# Shaping a minibinder against shikimate kinase

The target is shikimate kinase from an Actinomycetes bacterium.

Target sequence: MSASSSLVLVGLMGAGKSSVAAELANKASLRHLDTDRMIEASTGASVADLFAAEGEEAFRSLEFVALKEALASKERVVISTGGGIVTHDDARLLLEEHAPVVFLDVSVPVALERIGENAHERPLLGEDPFFSLTVLDRHRRLFYERVADLTMNVDEKSVEEIADQILERVGSSS

Starting binder sequence: ETIAELFRRAAELFKRYVDERGGANPALRALADAIERIFEEHGGDDDGLTDSDLDRFDRMLDIALNIIDELAQQ

Co-folded model of the target and the binder:
Amino acid sequence: MSASSSLVLVGLMGAGKSSVAAELANKASLRHLDTDRMIEASTGASVADLFAAEGEEAFRSLEFVALKEALASKERVVISTGGGIVTHDDARLLLEEHAPVVFLDVSVPVALERIGENAHERPLLGEDPFFSLTVLDRHRRLFYERVADLTMNVDEKSVEEIADQILERVGSSS
Amino acid sequence: ETIAELFRRAAELFKRYVDERGGANPALRALADAIERIFEEHGGDDDGLTDSDLDRFDRMLDIALNIIDELAQQ
């Protein structure tokens, strides 16, 4: 059952998955595992370089392996995932059977602000990175909702508030 | 407007970005080329993209956004 189950965070780029996971880990005295960092550690290559050299199918396989390894941790951990993990059929099945999975629900405008904050130039994907992030959100949203045991809106909340609310909700077994 | 049409527009915008600003970065160039090949496999403006194609597209755009964000943090 989930009394000592690891926490998994899913959500769009800019939702704060890594920051919230780190805060959760700190508050709960748990380790934080990030699946993209696990892939980079195991391959010695950045995600970008790995994708460019090996393609998306190889990267998907490594993502699935990283998720399985994180979930198999003997210690309870906090796991932050890549935003696209939910588009993998096998990874989605693992997440659907796991509890708790927390969907950090961010609006696209807020996600974009968090991605580009404090830069004089914002990252652009073509003319309007807002459009690209909107497309990703639309494609993934039902997948996030399907795997989630808990949905947490993050638009108007600090990382600390989000972490506190997650810990409060995880203590009830629903 | 279908999700496939939206992805096609996102791909066009990304290609333009790479041609105008990001072309020196090898990973962005490779991603733009890979995205273009998906559409070429379907005869260009074909709206017959499969769910698998859309998932591949999704992953490539996600990686592109991460690279662009990383470059902006220099």

All structures and binding outcomes here are computed predictions, and none has been checked by experiment.

## The binder's first and third helices

What happens with F7T/A64P, one swap in helix 1 and one in helix 3? Predicted binding is greatly reduced, and the mutant cannot be placed reliably on the target. Binder F7 rests on target V135 and H139 in the parent sequence, while A64 has no steady partner. Threonine offers much less nonpolar surface and proline can disrupt a helix, so either could be responsible. Neither swap is kept.

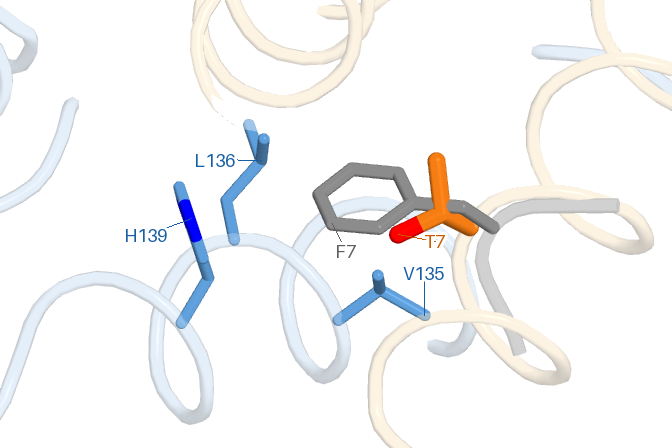
F7T laid onto the earlier pose near target V135, L136 and H139, with the old side chain gray, the new one orange and target residues blue. These views use one predicted model apiece and draw its polar contacts as dashes; the description keeps to bonds found in a majority of the models.

How does helix 3 respond to R59K/L65F? Predicted binding is essentially unchanged. Lysine at binder position 59 preserves the salt bridge to target E63. Binder F65 keeps leucine's contact with target M13 and also reaches P129, S132, L133 and L136. The added contacts bring no clear net benefit, and the parent sequence stays.

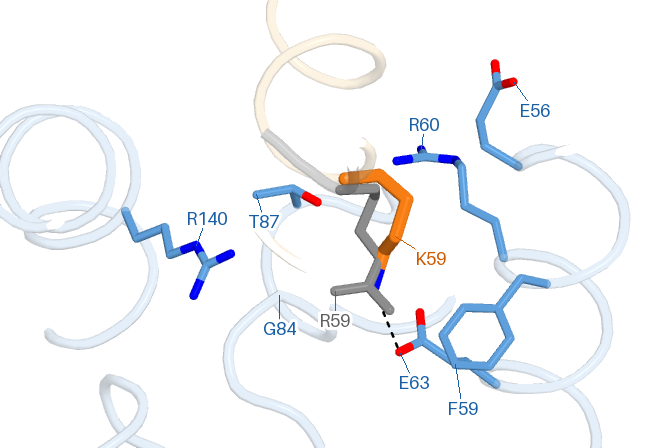
R59K with target F59, R60 and E63.

What about I3R/R16K, both in helix 1? This pair is predicted to be harmful and is dropped. Binder I3 lies against target R138 and H139, whereas arginine makes only a hydrogen bond to H139, and binder D58 loses its own bond to that histidine. Position 16 has no steady contact in either form, so lost packing at position 3 is the likelier cause.

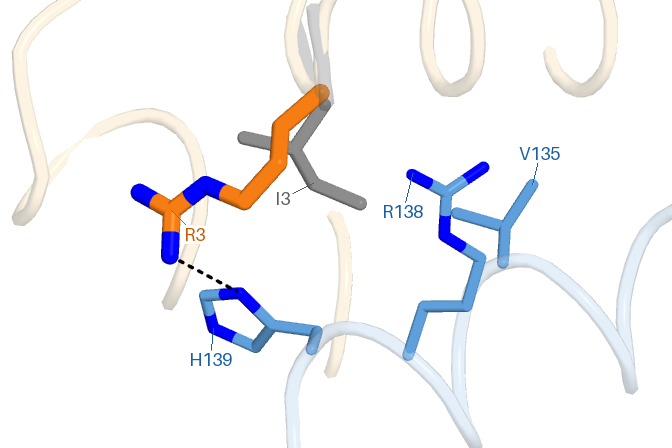
I3R beside target V135, R138 and H139.

And if the swaps are I3M/D55N? Predicted binding is improved, and this mutant becomes the parent sequence. Methionine preserves the packing on target R138 and H139. Binder N55, in helix 3, keeps aspartate's hydrogen bond to H139 while also settling against target T87 and bonding to its backbone. An amide can donate hydrogen bonds as well as accept them, which may suit this spot, though the two swaps are not tested apart.

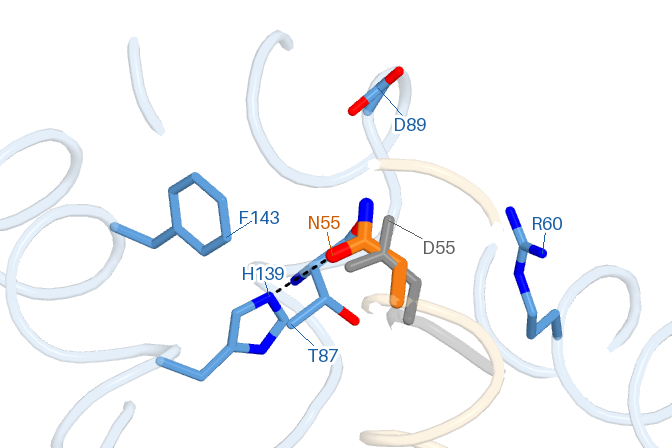
D55N with target T87 and H139.

## The surface around target F51

Where does I63M/Q73R, in helix 3, take the design? The pair is predicted to be helpful, and both swaps are carried forward. Binder I63 lies on target V47, F51 and F59, and methionine keeps V47 and F59. Near the binder's end, R73 grazes target I115, where glutamine had no steady partner. A flexible methionine may fit this nonpolar patch more comfortably, but the contacts do not clearly explain the gain.

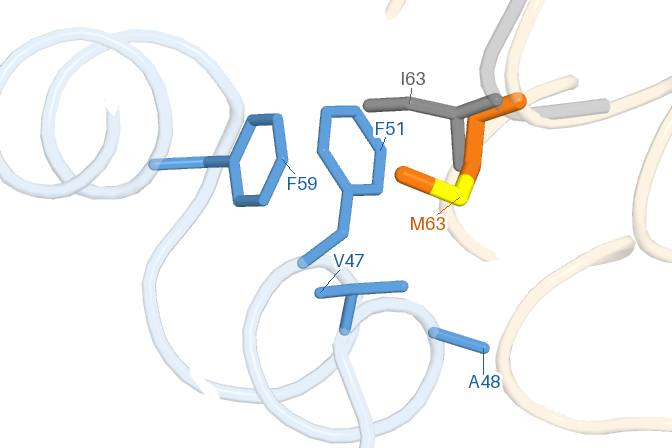
I63M among target V47, A48, F51 and F59.

What follows from L54I/R59S, also in helix 3? Predicted binding is reduced, so the parent sequence stands. Binder I54 sits more firmly on target H139 than leucine does. Serine at binder position 59 hydrogen-bonds to target E56 and R60, but gives up arginine's salt bridge to E63 and its packing on F59, G84 and H88. Since lysine was tolerated here, a long, positive side chain may be what matters.

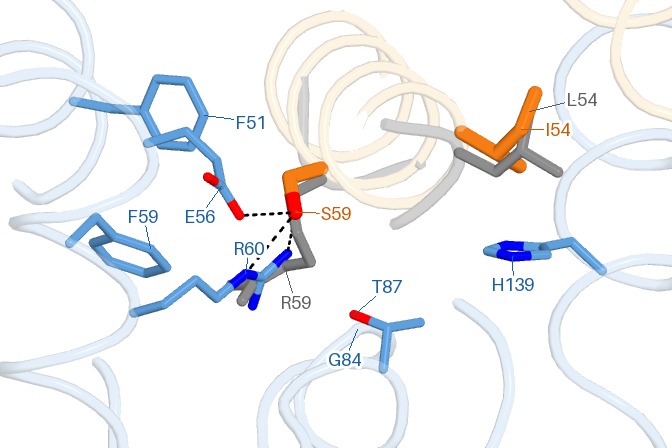
R59S and L54I with target F51, E56, R60 and H139.

How does R59G/I67T fare along the same helix? It is predicted to be harmful and is set aside. Glycine leaves binder position 59 with only faint contacts and no salt bridge, and it tends to loosen a helix. The smaller, more polar T67 only brushes target A48, which isoleucine packs against. Both losses could contribute.

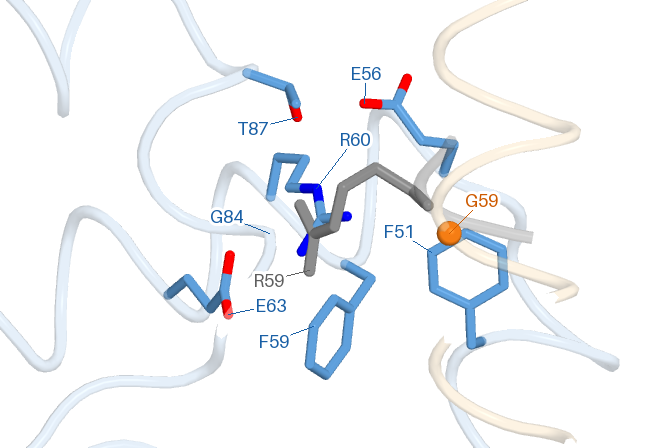
R59G near target F51, R60 and E63.

What does L31Y/L61Q do, with swaps in helices 2 and 3? Predicted binding is reduced, and neither is retained. Binder Y31 still meets target F51, as leucine does. Binder Q61 gains a hydrogen bond to target S132 but loses leucine's packing on L136. A polar bond may be poor compensation for that nonpolar contact, although the bulkier tyrosine could share the blame.

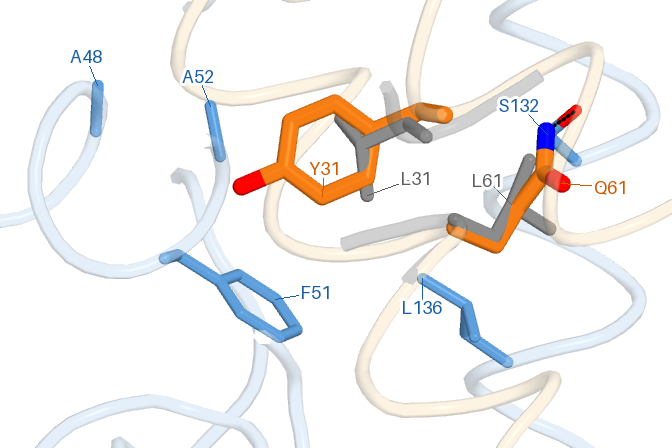
L31Y and L61Q with target F51, S132 and L136.

## Around target R140, D128 and F131

What comes of D62E/I68R in helix 3? Predicted binding is improved, giving a new parent sequence. Binder E62 keeps the salt bridge to target R140 and, being one carbon longer, also reaches G83 and hydrogen-bonds to the backbone of G84. Binder R68 exchanges isoleucine's contact with target L125 for a salt bridge to D128 and packing on P129. Either new polar link could account for the gain.

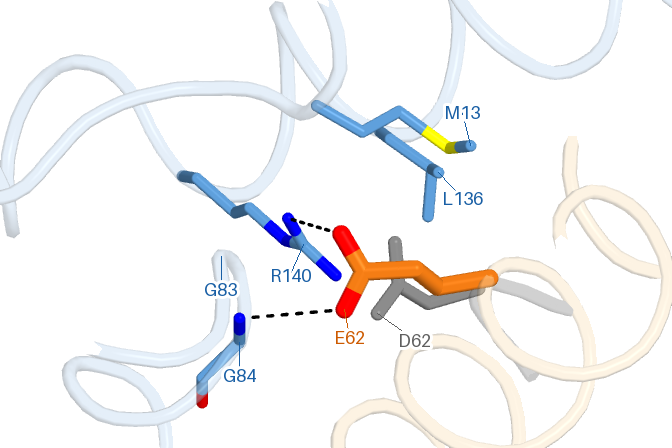
D62E with target G83, G84, L136 and R140.

Now what if helix 3 carries D58P/R68V? The mutant is predicted to be very harmful, and it is discarded. Binder D58 hydrogen-bonds to target H139, pairs with R140 and lies against L136. Proline keeps only packing on H139 and a backbone bond to R140, and may strain the helix. Binder V68 has no steady contact, so the bridge to target D128 disappears too.

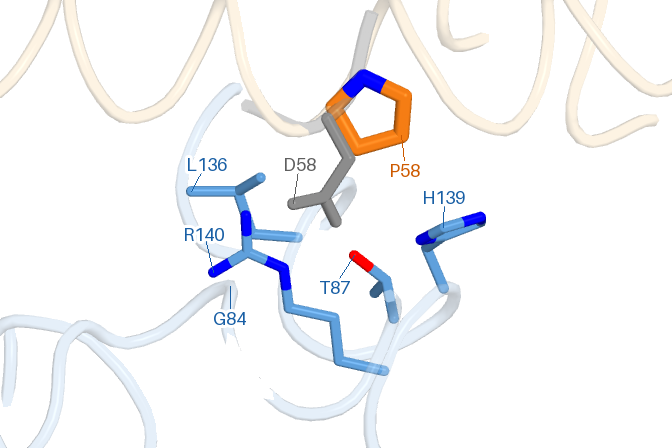
D58P beside target L136, H139 and R140.

How does helix 1 take A10R/L13F? Predicted binding is sharply reduced, and the parent sequence remains. Binder A10 and L13 both rest on target F131, with L13 also touching D128. Arginine still meets F131 and adds S132, but F13 has no steady contact. Two larger side chains may crowd a surface that alanine and leucine fit closely.

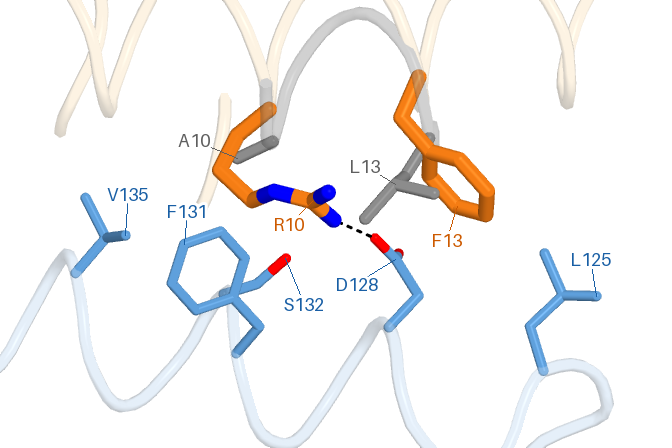
A10R and L13F near target D128, F131 and S132.

What is the effect of F7M/D58G, in helices 1 and 3? Predicted binding is greatly reduced, so both are dropped. Binder M7 keeps phenylalanine's partners, target V135 and H139. Binder G58 retains just a backbone bond to target R140, and neighboring R59 loses its bridge to target E63. Losing the side chain at 58 is the more visible damage, though the missing ring at 7 may also matter.

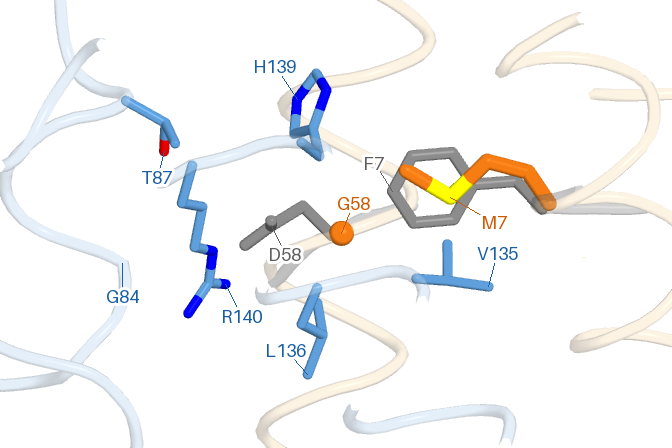
D58G and F7M with target V135, L136, H139 and R140.

## Helix 1 and the two ends of helix 3

What happens when F7H/F14Q goes into helix 1? This is predicted to be highly harmful, with no trustworthy bound arrangement, and is not kept. In the parent sequence, binder F7 lies on target V135 and H139, while F14 only skims D128. Both replacements are more polar, which could weaken the interface or the binder's own core. Every mutant lacking F7 fares much worse in the predictions, though each carries a second swap.

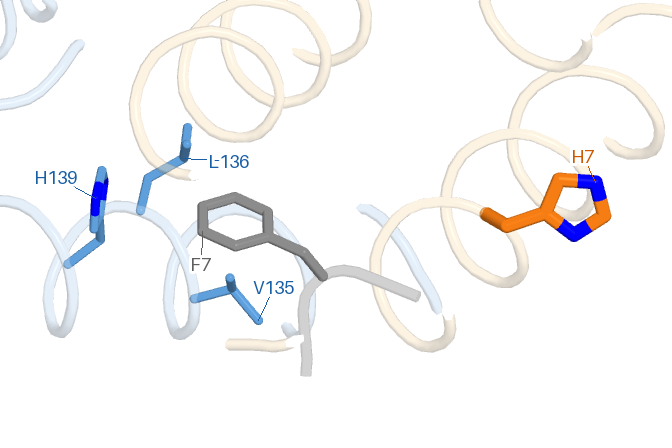
F7H laid onto the earlier pose near target V135, L136 and H139.

What about R9M/A72P, in helix 1 and near the end of helix 3? Predicted binding is strongly reduced, and the parent sequence holds. Binder M9 lies on target F131 just as arginine does. Proline removes only a light touch on target R122, but nearby binder R68 loses its bridge to target D128, and binder D69 and R73 let go of target I115. This pattern suggests that proline distorts the end of the helix.

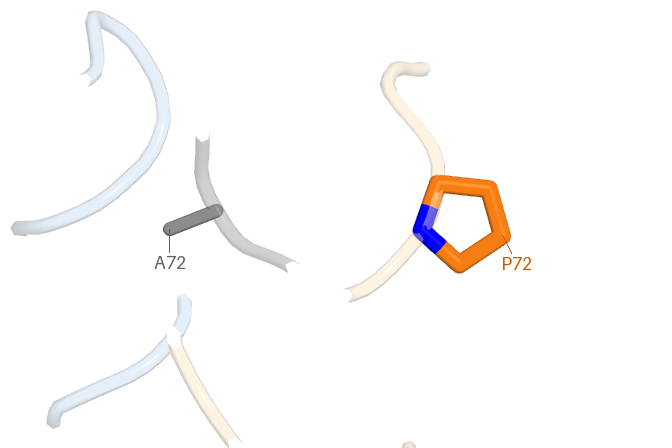
A72P with the old binder laid onto the new pose and no target residue close enough to draw.

Where does M3I/L13F, in helix 1, leave the design? Predicted binding is reduced, so it is not adopted. Binder I3 meets target R138 and H139 as methionine does, and this time F13 keeps leucine's contacts with target D128 and F131. Binder R73 loses its bond to the backbone of target I115, but the local contacts do not explain the decline.

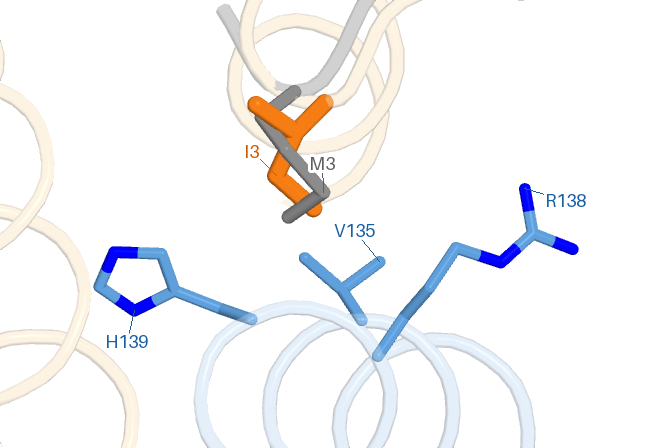
M3I with target V135, R138 and H139.

How does E1R/R68K perform, at the binder's first residue and in helix 3? The pair is predicted to be harmful and is left behind. Binder R1 loses glutamate's faint contact with target R138 and brings a like charge into its vicinity. Binder K68, though still positive, holds neither target D128 nor P129. Arginine's longer reach and broad charged tip may be needed there.

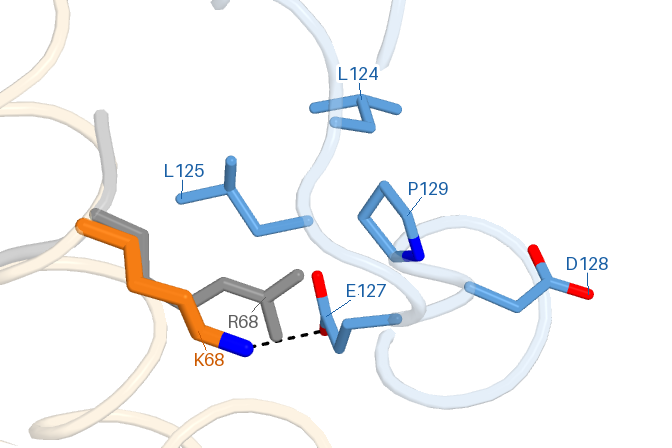
R68K near target D128 and P129.

And what of R21P/D58S, in helices 1 and 3? Predicted binding is about unchanged, and the parent sequence stays. Binder position 21 has no steady contact in either form. Binder S58 gives up the salt bridge but hydrogen-bonds to target H139 and R140, while binder R59 shifts its bridge from target E63 to E56. Set beside proline and glycine, serine suggests that side-chain hydrogen bonding at 58 matters more than charge.

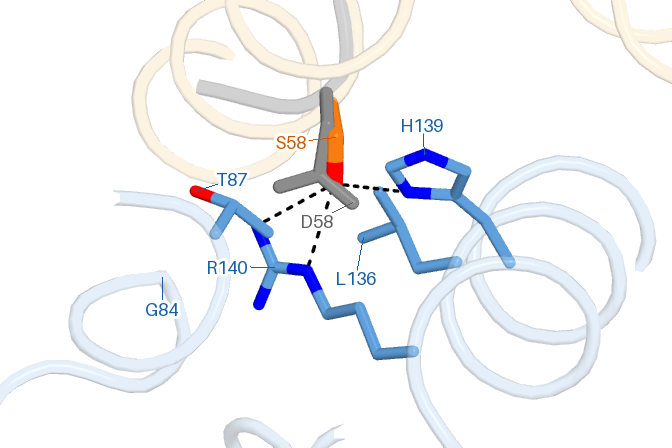
D58S with target H139 and R140.

## What this target wants from a binder

The best design carries I3M/D55N/D62E/I63M/I68R/Q73R. Its predicted binding is greatly improved over the start, and its interface is modelled with confidence.

Final binder sequence: ETMAELFRRAAELFKRYVDERGGANPALRALADAIERIFEEHGGDDDGLTDSDLNRFDRMLEMALNIRDELARQ

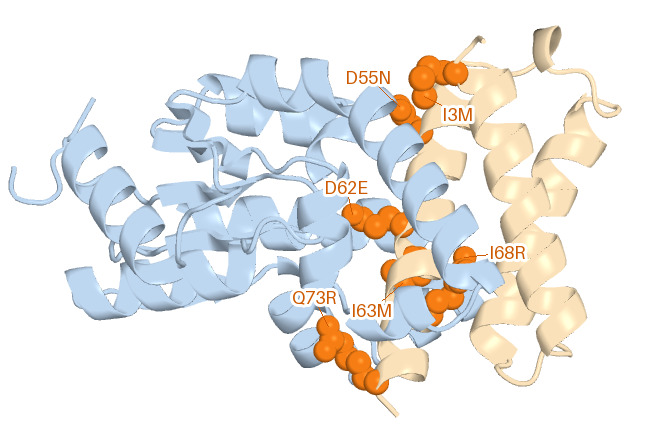
The whole final complex, with the target pale blue, the binder pale orange and side chains that differ from the start as orange spheres.

Because the swaps come in pairs, preferences at single positions are inferences. In helix 1, the predictions favor nonpolar side chains against target F131, V135, R138 and H139: methionine at 3, phenylalanine at 7, and the compact alanine and leucine at 10 and 13. They also favor binder L31, M63 and I67 on the patch formed by target V47, A48 and F51, and binder L61 on target L136.

Along helix 3, the predictions favor well-placed polar groups. Binder N55 bonds to target T87 and H139, aspartate or serine at 58 engages H139 and R140, and arginine or lysine at 59 meets the acidic E63 or E56. Binder E62 links target R140 with the G84 backbone, and binder R68 pairs with target D128.

The predictions disfavor proline or glycine within helix 3, polar replacements for the nonpolar contacts, extra bulk facing target F131, and shorter side chains that cannot reach an acidic partner from binder position 59 or 68.